The target is a bacterial CMP/dCMP-type deaminase domain-containing protein: MNKQTKENLIRRAMDEAEKGIKKSNSPFGAILTDKKGSIVEVAHNTSKTDCDPTAHAEINLLRKAGKKYKTRVLEEYCLFSNAESCSMCMSAAIKAGITFFYFGAPSEKSMDPYVTVFDLAKKSKRKLHIETGILKKECMEQIKRGRNKLLK

The starting design is a minibinder of 68 residues: DDDELEELEEAVREVVEELLEELADSDDDEDETRTVTLFWNYKGRAIEVVITVSSSGGRKLKVTVEIN

Predicted complex (target, then binder):
């Protein structure tokens, strides 16, 4: 998967994040693709609008994909997000069999619990591929703007 | 017969080649860094391979591979 495709997919995750930001959800989006980079599902955080603390972008994404393909196993897919996943979402993705991860912004140190995608990956028995820093500056700026909107 | 090592070496090579091509084709004069981390198992041991490719102005590329 080439650089332009990866960047376009992170931008698509940012577009999803923007939809959630407009409704005062946390500023996170996620895209699921096949190995060629074709988009299979999209989602964004809806935890505030759904009154569901687990309704993170990645959780919504995995649920949609599972229903769409009538399976609990998503081994043939790649996950893209504008930010490194929290421990809940990363664990869920690993349990679903996802082994390719592509992220924009790094984990914020204020994340609670502070358990990074790398911390969890070290504990997994799966062969994992984690790429970070894709459009990092743009993703960090979007997340900061979304956070500032929530403070109002 | 060390098929696990050959698979890991190939995976690392493919990542390095991909990142080098990506950053070498960039017209961006700004510094850019891309990092891929592979989590692998070798003879029952967990191995973390951190692959970083950086560009600086003037199209110089630096590759680091760290095995933990």
């Amino acid at each position: 998967m080439n650089k332009q495709t990866k960047e376009n997919l992170i931008r698509r995750a940012m577009d999803e994040a923007e939809k959630g930001i407009k409704k005062s959800n946390s500023p996170f989006g996620a895209i699921l693709t096949d190995k060629k980079g074709s988009i299979v599902e999209v989602a964004h955080n809806t935890s505030k609008t759904d009154c569901d603390p687990t309704a993170h972008a990645e959780i919504n994404l995995l649920r949609k994909a599972g229903k769409k393909y009538k399976t609990r196993v998503l081994e043939e897919y790649c996950l893209f997000s504008n930010a490194e996943s929290c421990s809940m979402c990363m664990s869920a993705a690993i349990k679903a069999g996802i082994t390719f991860f592509y992220f924009g912004a790094p984990s914020e140190k204020s994340m609670d619990p502070y358990v990074t995608v790398f911390d969890l990956a070290k504990k997994s028995k799966r062969k994992l591929h984690i790429e970070t820093g894709i459009l990092k500056k743009e993703c960090m700026e979007q997340i900061k703007r979304g956070r500032n909107k929530l403070l109002k | 017969d060390d098929d696990e090592l050959e698979e890991l070496e190939e995976a690392v090579r493919e990542v390095v080649e991909e990142l080098l091509e990506e950053l070498a084709d960039s017209d961006d004069d700004e510094d850019e860094t891309r990092t891929v981390t592979l989590f692998w198992n070798y003879k029952g041991r967990a191995i973390e391979v951190v692959i970083t490719v950086s560009s600086s102005g003037g199209r110089k590329l630096k590759v680091t591979v760290e095995i933990n």

The site centers on a target strand running from Leu128 to Thr132. The binder lays its first strand alongside it, with backbone hydrogen bonds from binder Thr35, Thr37 and Phe39 to target Thr132, Ile130 and Leu128. Nearby, one target helix presents Phe118, Ala121 and Lys122, another presents Lys3, Lys6 and Glu7, and a loop carries Lys125 and Lys127.

All structures and binding outcomes here are computed rather than measured. Each variant is made from the best design so far, called the template, and compared with it. Changes are always to the binder.

What happens when Val36Leu and Asn41His are made together? In the starting design, Val36 rests against target His129 and Glu131, and Asn41 hydrogen-bonds to the backbone of target Lys125.

Computed binding goes down sharply, and the binder can no longer be placed reliably on the target. Valine favors strand geometry, so the longer leucine may disturb the paired strands, but the histidine could also be responsible. The template stays as it is.

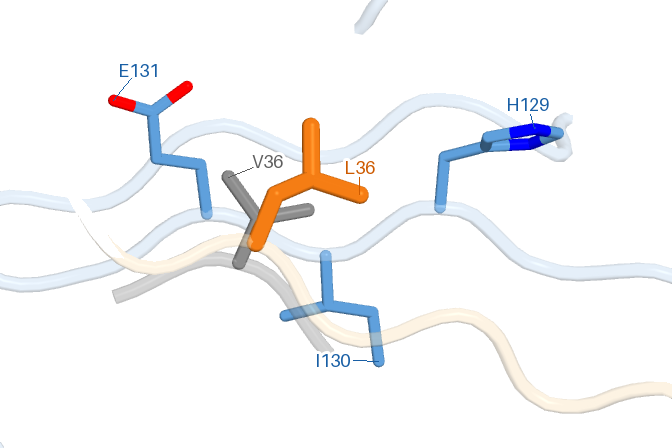
Val36Leu is shown near target His129, Ile130 and Glu131, with the old side chain in gray, the new one in orange and target residues in blue. Dashes in these pictures mark polar contacts in a single prediction; a bond that most other predictions lack is treated as absent in the text.

How does a variant with Glu7Gln and Phe39Val fare? Binder Glu7 forms a salt bridge with target Lys127, while Phe39 nestles among target Phe118, Ala121, Lys122, Leu128 and Ile130.

It ranks far worse and yields no trustworthy bound arrangement. Valine is probably too short to cover the largely nonpolar patch under the phenyl ring, though removing the charge at position 7 may add to the cost.

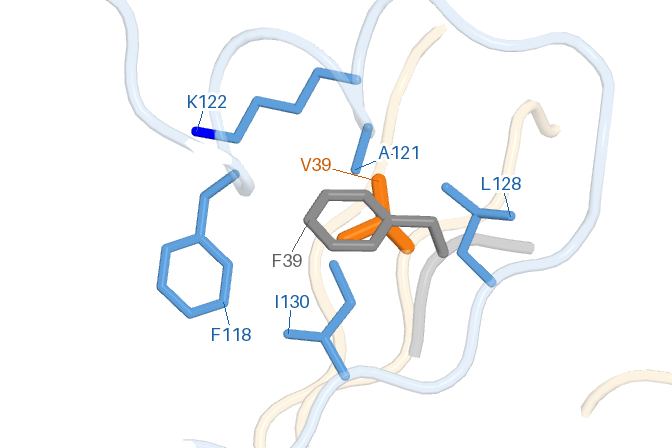
Phe39Val is shown among target Phe118, Ala121, Lys122, Leu128 and Ile130.

What does Arg45Glu do on its own? Arg45 lies in the binder's second strand and has no lasting contact with the target.

Predicted affinity increases, and this variant becomes the template. Glu45 has no lasting contact either, so direct interactions do not explain the gain. One possibility is that trading a positive charge for a negative one suits this lysine-rich site at a distance.

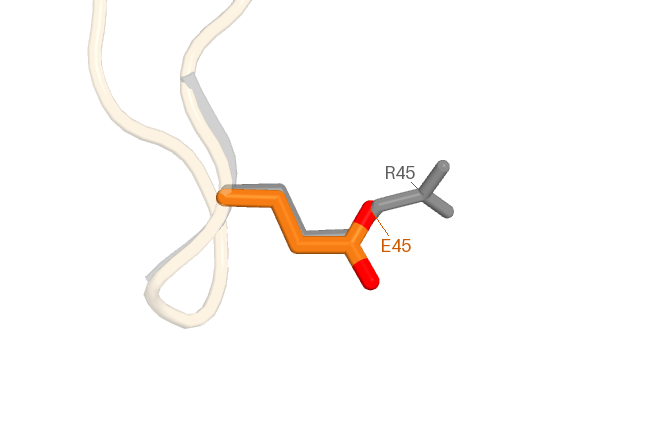
Arg45Glu is shown with no target residue near enough to draw.

What follows from pairing Glu32Gln with Thr35Tyr in the first strand? Glu32 makes a salt bridge with target Lys3 but sits near the like charge of target Glu7, and Thr35 pairs through its backbone with target Thr132.

The modelled interface deteriorates, and neither change is kept. Gln32 holds target Lys3 by a hydrogen bond, and Tyr35 preserves the backbone pairing without adding a contact for its ring. Elsewhere, binder Gly44 gains a backbone hydrogen bond to target Lys125, while binder Arg34 comes away from target Ile134. The lost salt bridge and packing may outweigh the relief from repulsion.

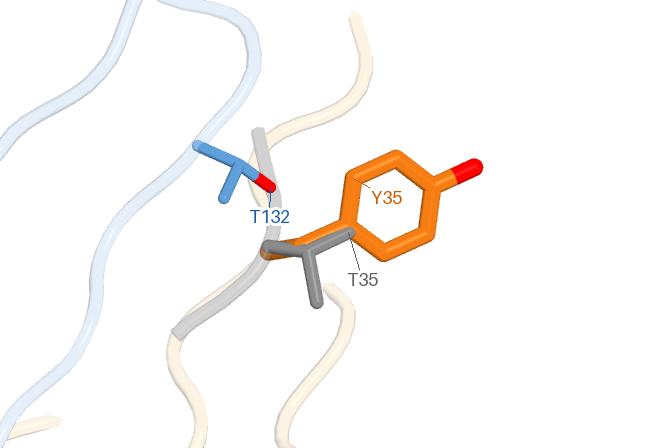
Thr35Tyr is shown beside target Thr132.

What is the effect of combining Glu18Gln, Glu22Gln and Phe39Ala? Both glutamates, in the binder's first helix, form salt bridges with target Lys6. Glu22 also lies against target Lys3, hydrogen-bonds to its backbone and sits near the negative target Glu131. Phe39 covers the patch around target Phe118.

The combination is computed to be strongly unfavorable, with no dependable placement of the binder. It removes the charges facing Lys6 and the aromatic ring at once, and either loss could account for the result.

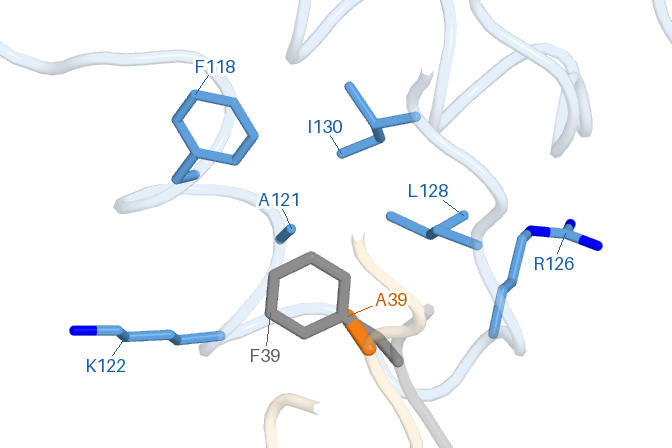
Phe39Ala is shown with target Phe118, Ala121, Lys122, Arg126, Leu128 and Ile130.

How does the template respond to Glu30Tyr and Phe39Pro? Glu30 is in a loop, with no regular partner on the target. Phe39, besides packing its ring, shares backbone hydrogen bonding with target Leu128.

Predicted affinity decreases steeply, and the binding mode becomes uncertain. Proline is the likelier cause: it lacks both the aromatic ring and a backbone amide hydrogen, and it fits poorly within paired strands. The tyrosine's share cannot be separated out.

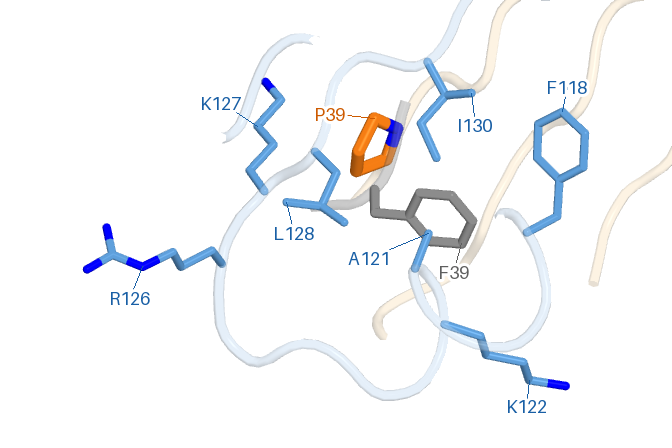
Phe39Pro is shown with target Phe118, Ala121, Lys122, Leu128, Ile130 and neighboring loop residues.

What comes of Glu22Lys together with Ser26Gly? Glu22 engages target Lys3 and Lys6, while Ser26, in a loop, only grazes Lys3.

This variant ranks far worse, and no convincing complex emerges. A lysine at position 22 would face two target lysines, a repulsion that plausibly outweighs any attraction to target Glu131. Glycine may also loosen the loop.

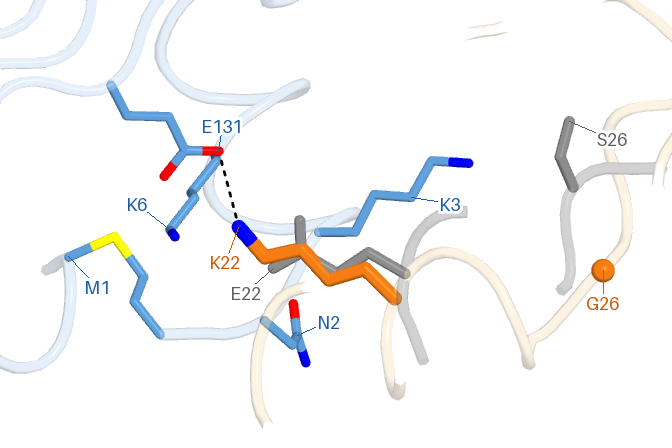
Glu22Lys and Ser26Gly are shown near target Met1, Asn2, Lys3, Lys6 and Glu131.

What if the changes are Glu18Trp and Ser26Asp? Glu18 is paired with the charge of target Lys6, and Ser26 is at the fringe of target Lys3.

Computed binding goes down a long way, leaving the binder's position unresolved. A bulky tryptophan might crowd the target's N-terminal region, or aspartate might unsettle an already acidic binder loop. There are no reliable contacts to distinguish these ideas.

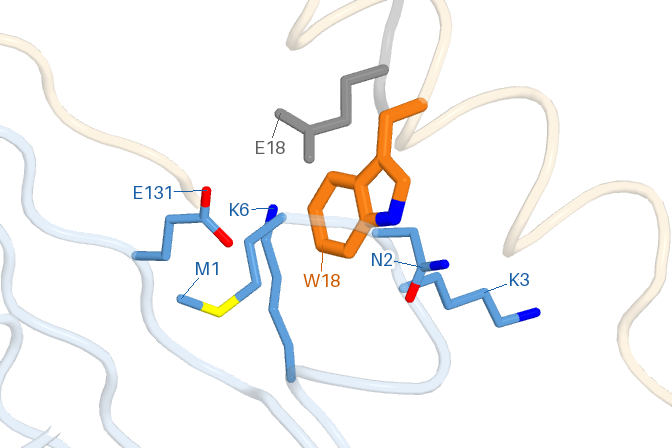
Glu18Trp is shown near target Met1, Asn2, Lys3, Lys6 and Glu131.

Where does a variant with Glu18Ser and Ala24Leu rank? Glu18 has its salt bridge to target Lys6, and Ala24, in the same helix, has no sustained contact with the target.

It ranks about level with the template, which is retained. Neither new side chain engages the target, and binder Glu22 loses its hydrogen bond to the backbone of target Lys3. Unless the leucine compensates, the salt bridge from position 18 appears dispensable, which suggests that its loss alone does not explain the tryptophan variant.

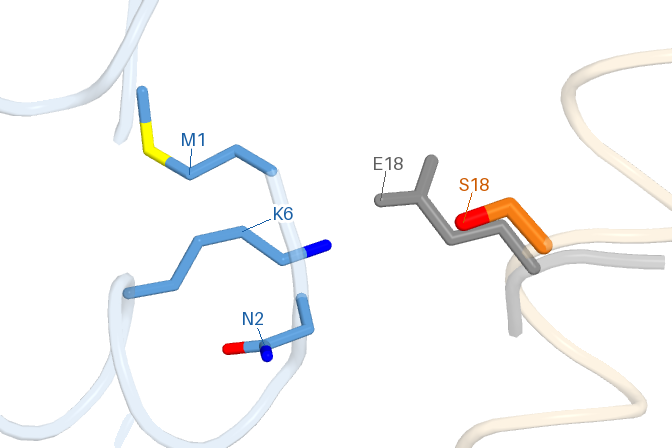
Glu18Ser is shown with target Met1, Asn2 and Lys6.

What do Thr37Leu and Phe39Trp do to the interface? Thr37 leans on target Phe118 and pairs with the backbone of target Ile130. The Phe39 ring touches both of those residues within its patch.

The modelled interface deteriorates severely, to the point that no bound position is credible. Two larger side chains may overfill the space around Phe118. Every replacement tried for Phe39, smaller or larger, accompanies a large predicted loss, although none is made alone.

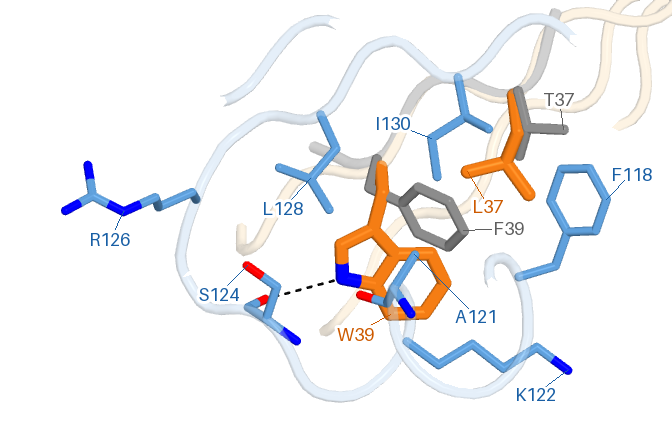
Phe39Trp and Thr37Leu are shown against target residues including Phe118, Ala121, Lys122, Leu128 and Ile130.

How does Asn41Leu with Gly57Pro turn out? In the current template, Asn41 of the first strand only brushes target Lys125, and the loop residue Gly57 has no persistent target contact.

The pair is computed to be favorable, and both changes join Arg45Glu in the template. Leu41 now packs against Lys125, probably using the hydrocarbon portion of the lysine. Pro57 stays out of the interface but may stiffen its loop, so either change could contribute.

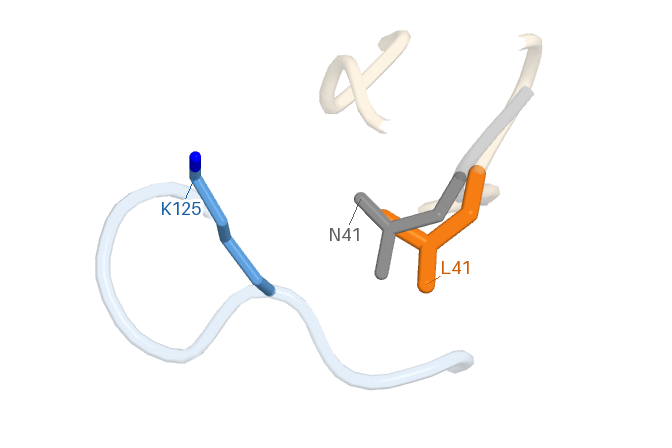
Asn41Leu is shown next to target Lys125.

What results from Glu18Asn and Ala46Thr? Glu18 forms the salt bridge with target Lys6, and Ala46, in the second strand, lightly touches target Lys122 and Lys125.

Computed binding goes up, and both changes are carried forward. Asn18 has no regular target contact, and Thr46 touches the two lysines as lightly as alanine does. These contacts leave the gain unexplained, though they again suggest that position 18 needs no salt bridge.

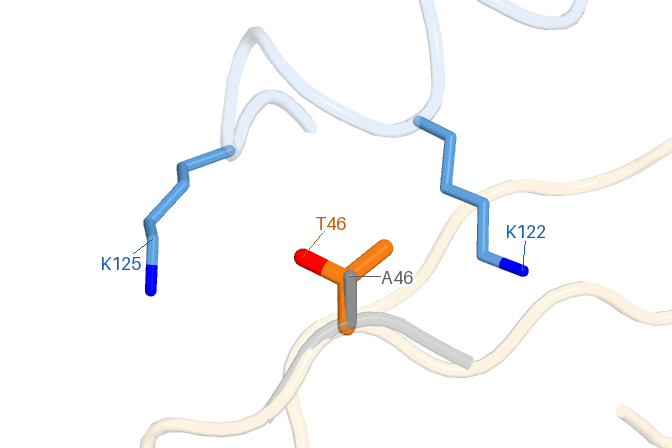
Ala46Thr is shown with target Lys122 and Lys125.

What is the effect of Lys60Glu alone? Lys60 belongs to the binder's third strand and makes no sustained contact with the target.

Predicted affinity is essentially unchanged, so the template keeps its lysine. Glu60 finds no partner either. Comparison with Arg45Glu suggests that any benefit of added negative charge depends on where it is placed.

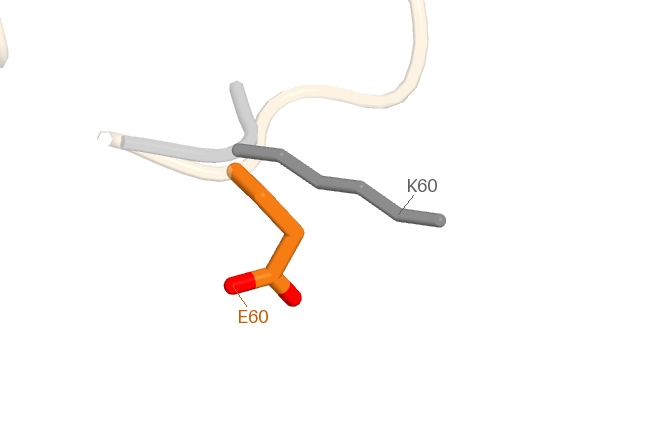
Lys60Glu is shown without target residues, as none is close enough.

What happens with Glu7Ala, Arg34Tyr and Gly44His? Binder Glu7 forms a salt bridge with target Lys127. Arg34, in the first strand, lies against target Glu131 and Ile134 and pairs with the charge of Glu131, despite being near target Lys3 and Lys6. Gly44 is a loop residue without a regular partner.

Predicted affinity decreases greatly, and the variant is set aside. Ala7 and His44 make no lasting contacts, while Tyr34 rests on target Lys3 and hydrogen-bonds to target Glu7. Binder Glu22 now touches target Asn2 and is no longer close to Glu131. These new contacts apparently cannot replace the lost salt bridges and the packing on Ile134, but no single change can be blamed.

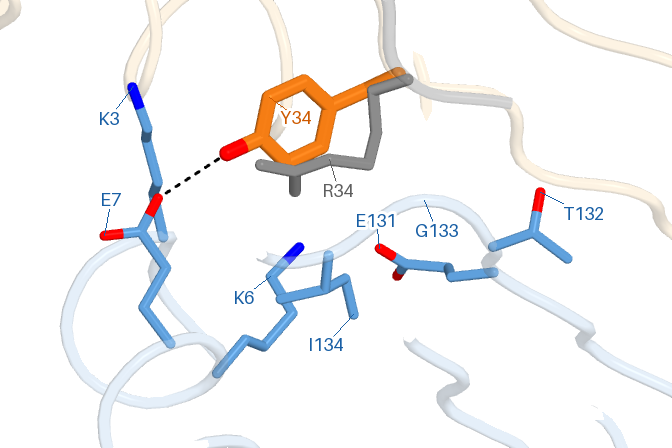
Arg34Tyr is shown with target Lys3, Lys6, Glu7 and the stretch from Glu131 to Ile134.

How does a variant carrying Ala11Leu, Glu17Ala and Asp28Ser compare? Ala11 and Glu17 are in the first helix and Asp28 is in a loop, and none keeps in contact with the target.

It ranks better and becomes the template. The new residues also stay out of the interface, but the salt bridge to target Lys127 passes from binder Glu7 to binder Glu4. The helix may settle a little differently, although the contacts give no clear reason for the gain.

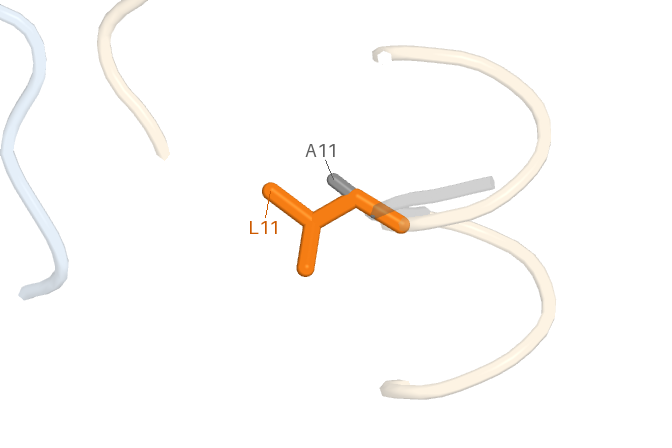
Ala11Leu is shown with no target residue within drawing range.

What do Glu10Ala, Asn18Glu and Val50Thr do together? Glu10 and Asn18 sit in the first helix and Val50 in the second strand, all without persistent target contacts.

The set is computed to be unfavorable, and the template stands. None of the new residues engages the target, and the restored Glu18 does not recover its salt bridge to target Lys6. The contacts do not explain the loss, but a polar threonine in place of valine might weaken the binder's own fold.

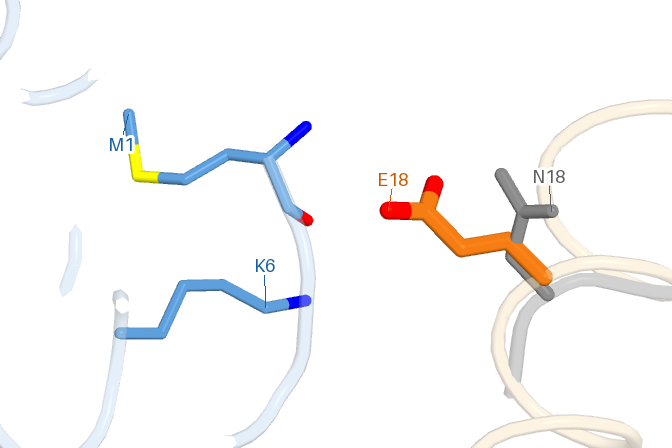
Asn18Glu is shown near target Met1 and Lys6.

The best design overall carries Ala11Leu, Glu17Ala, Glu18Asn, Asp28Ser, Asn41Leu, Arg45Glu, Ala46Thr and Gly57Pro. It ranks far better than the starting design, and its interface is predicted with confidence. Its sequence is: DDDELEELEELVREVVANLLEELADSDSDEDETRTVTLFWLYKGETIEVVITVSSSPGRKLKVTVEIN

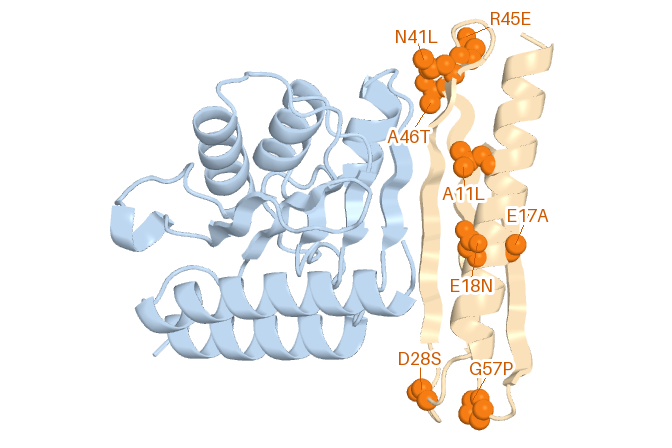
The whole final complex is shown with the target in pale blue, the binder in pale orange and the side chains that differ from the start as orange spheres.

Against this target, the predictions favor a binder strand whose positions 35, 37 and 39 pair with the backbone of target Thr132, Ile130 and Leu128. Phenylalanine at 39 appears to be the size that suits the patch around target Phe118. In the best model, binder Val36 and Leu38 lie against target His129, Thr37 against Phe118, Trp40 against Lys127 and the nonpolar Leu41 against Lys125.

Around that strand, the predictions favor complementary charges. Binder Glu22 and Glu32 meet target Lys6 and Lys3, a first-helix glutamate meets target Lys127, and binder Arg34 bridges to target Glu7 and Glu131. Binder Glu30 also reaches target Lys137 in the final model. Position 18 can be small and neutral, and glutamate is preferred to arginine at 45 even without direct contact.

The changes to avoid are replacing Phe39, enlarging its strand neighbors at 35 to 37, putting a positive charge at 22 or a bulky ring at 18, and removing the charges at 32 and 34. Each of these cautions is inferred from variants carrying more than one change.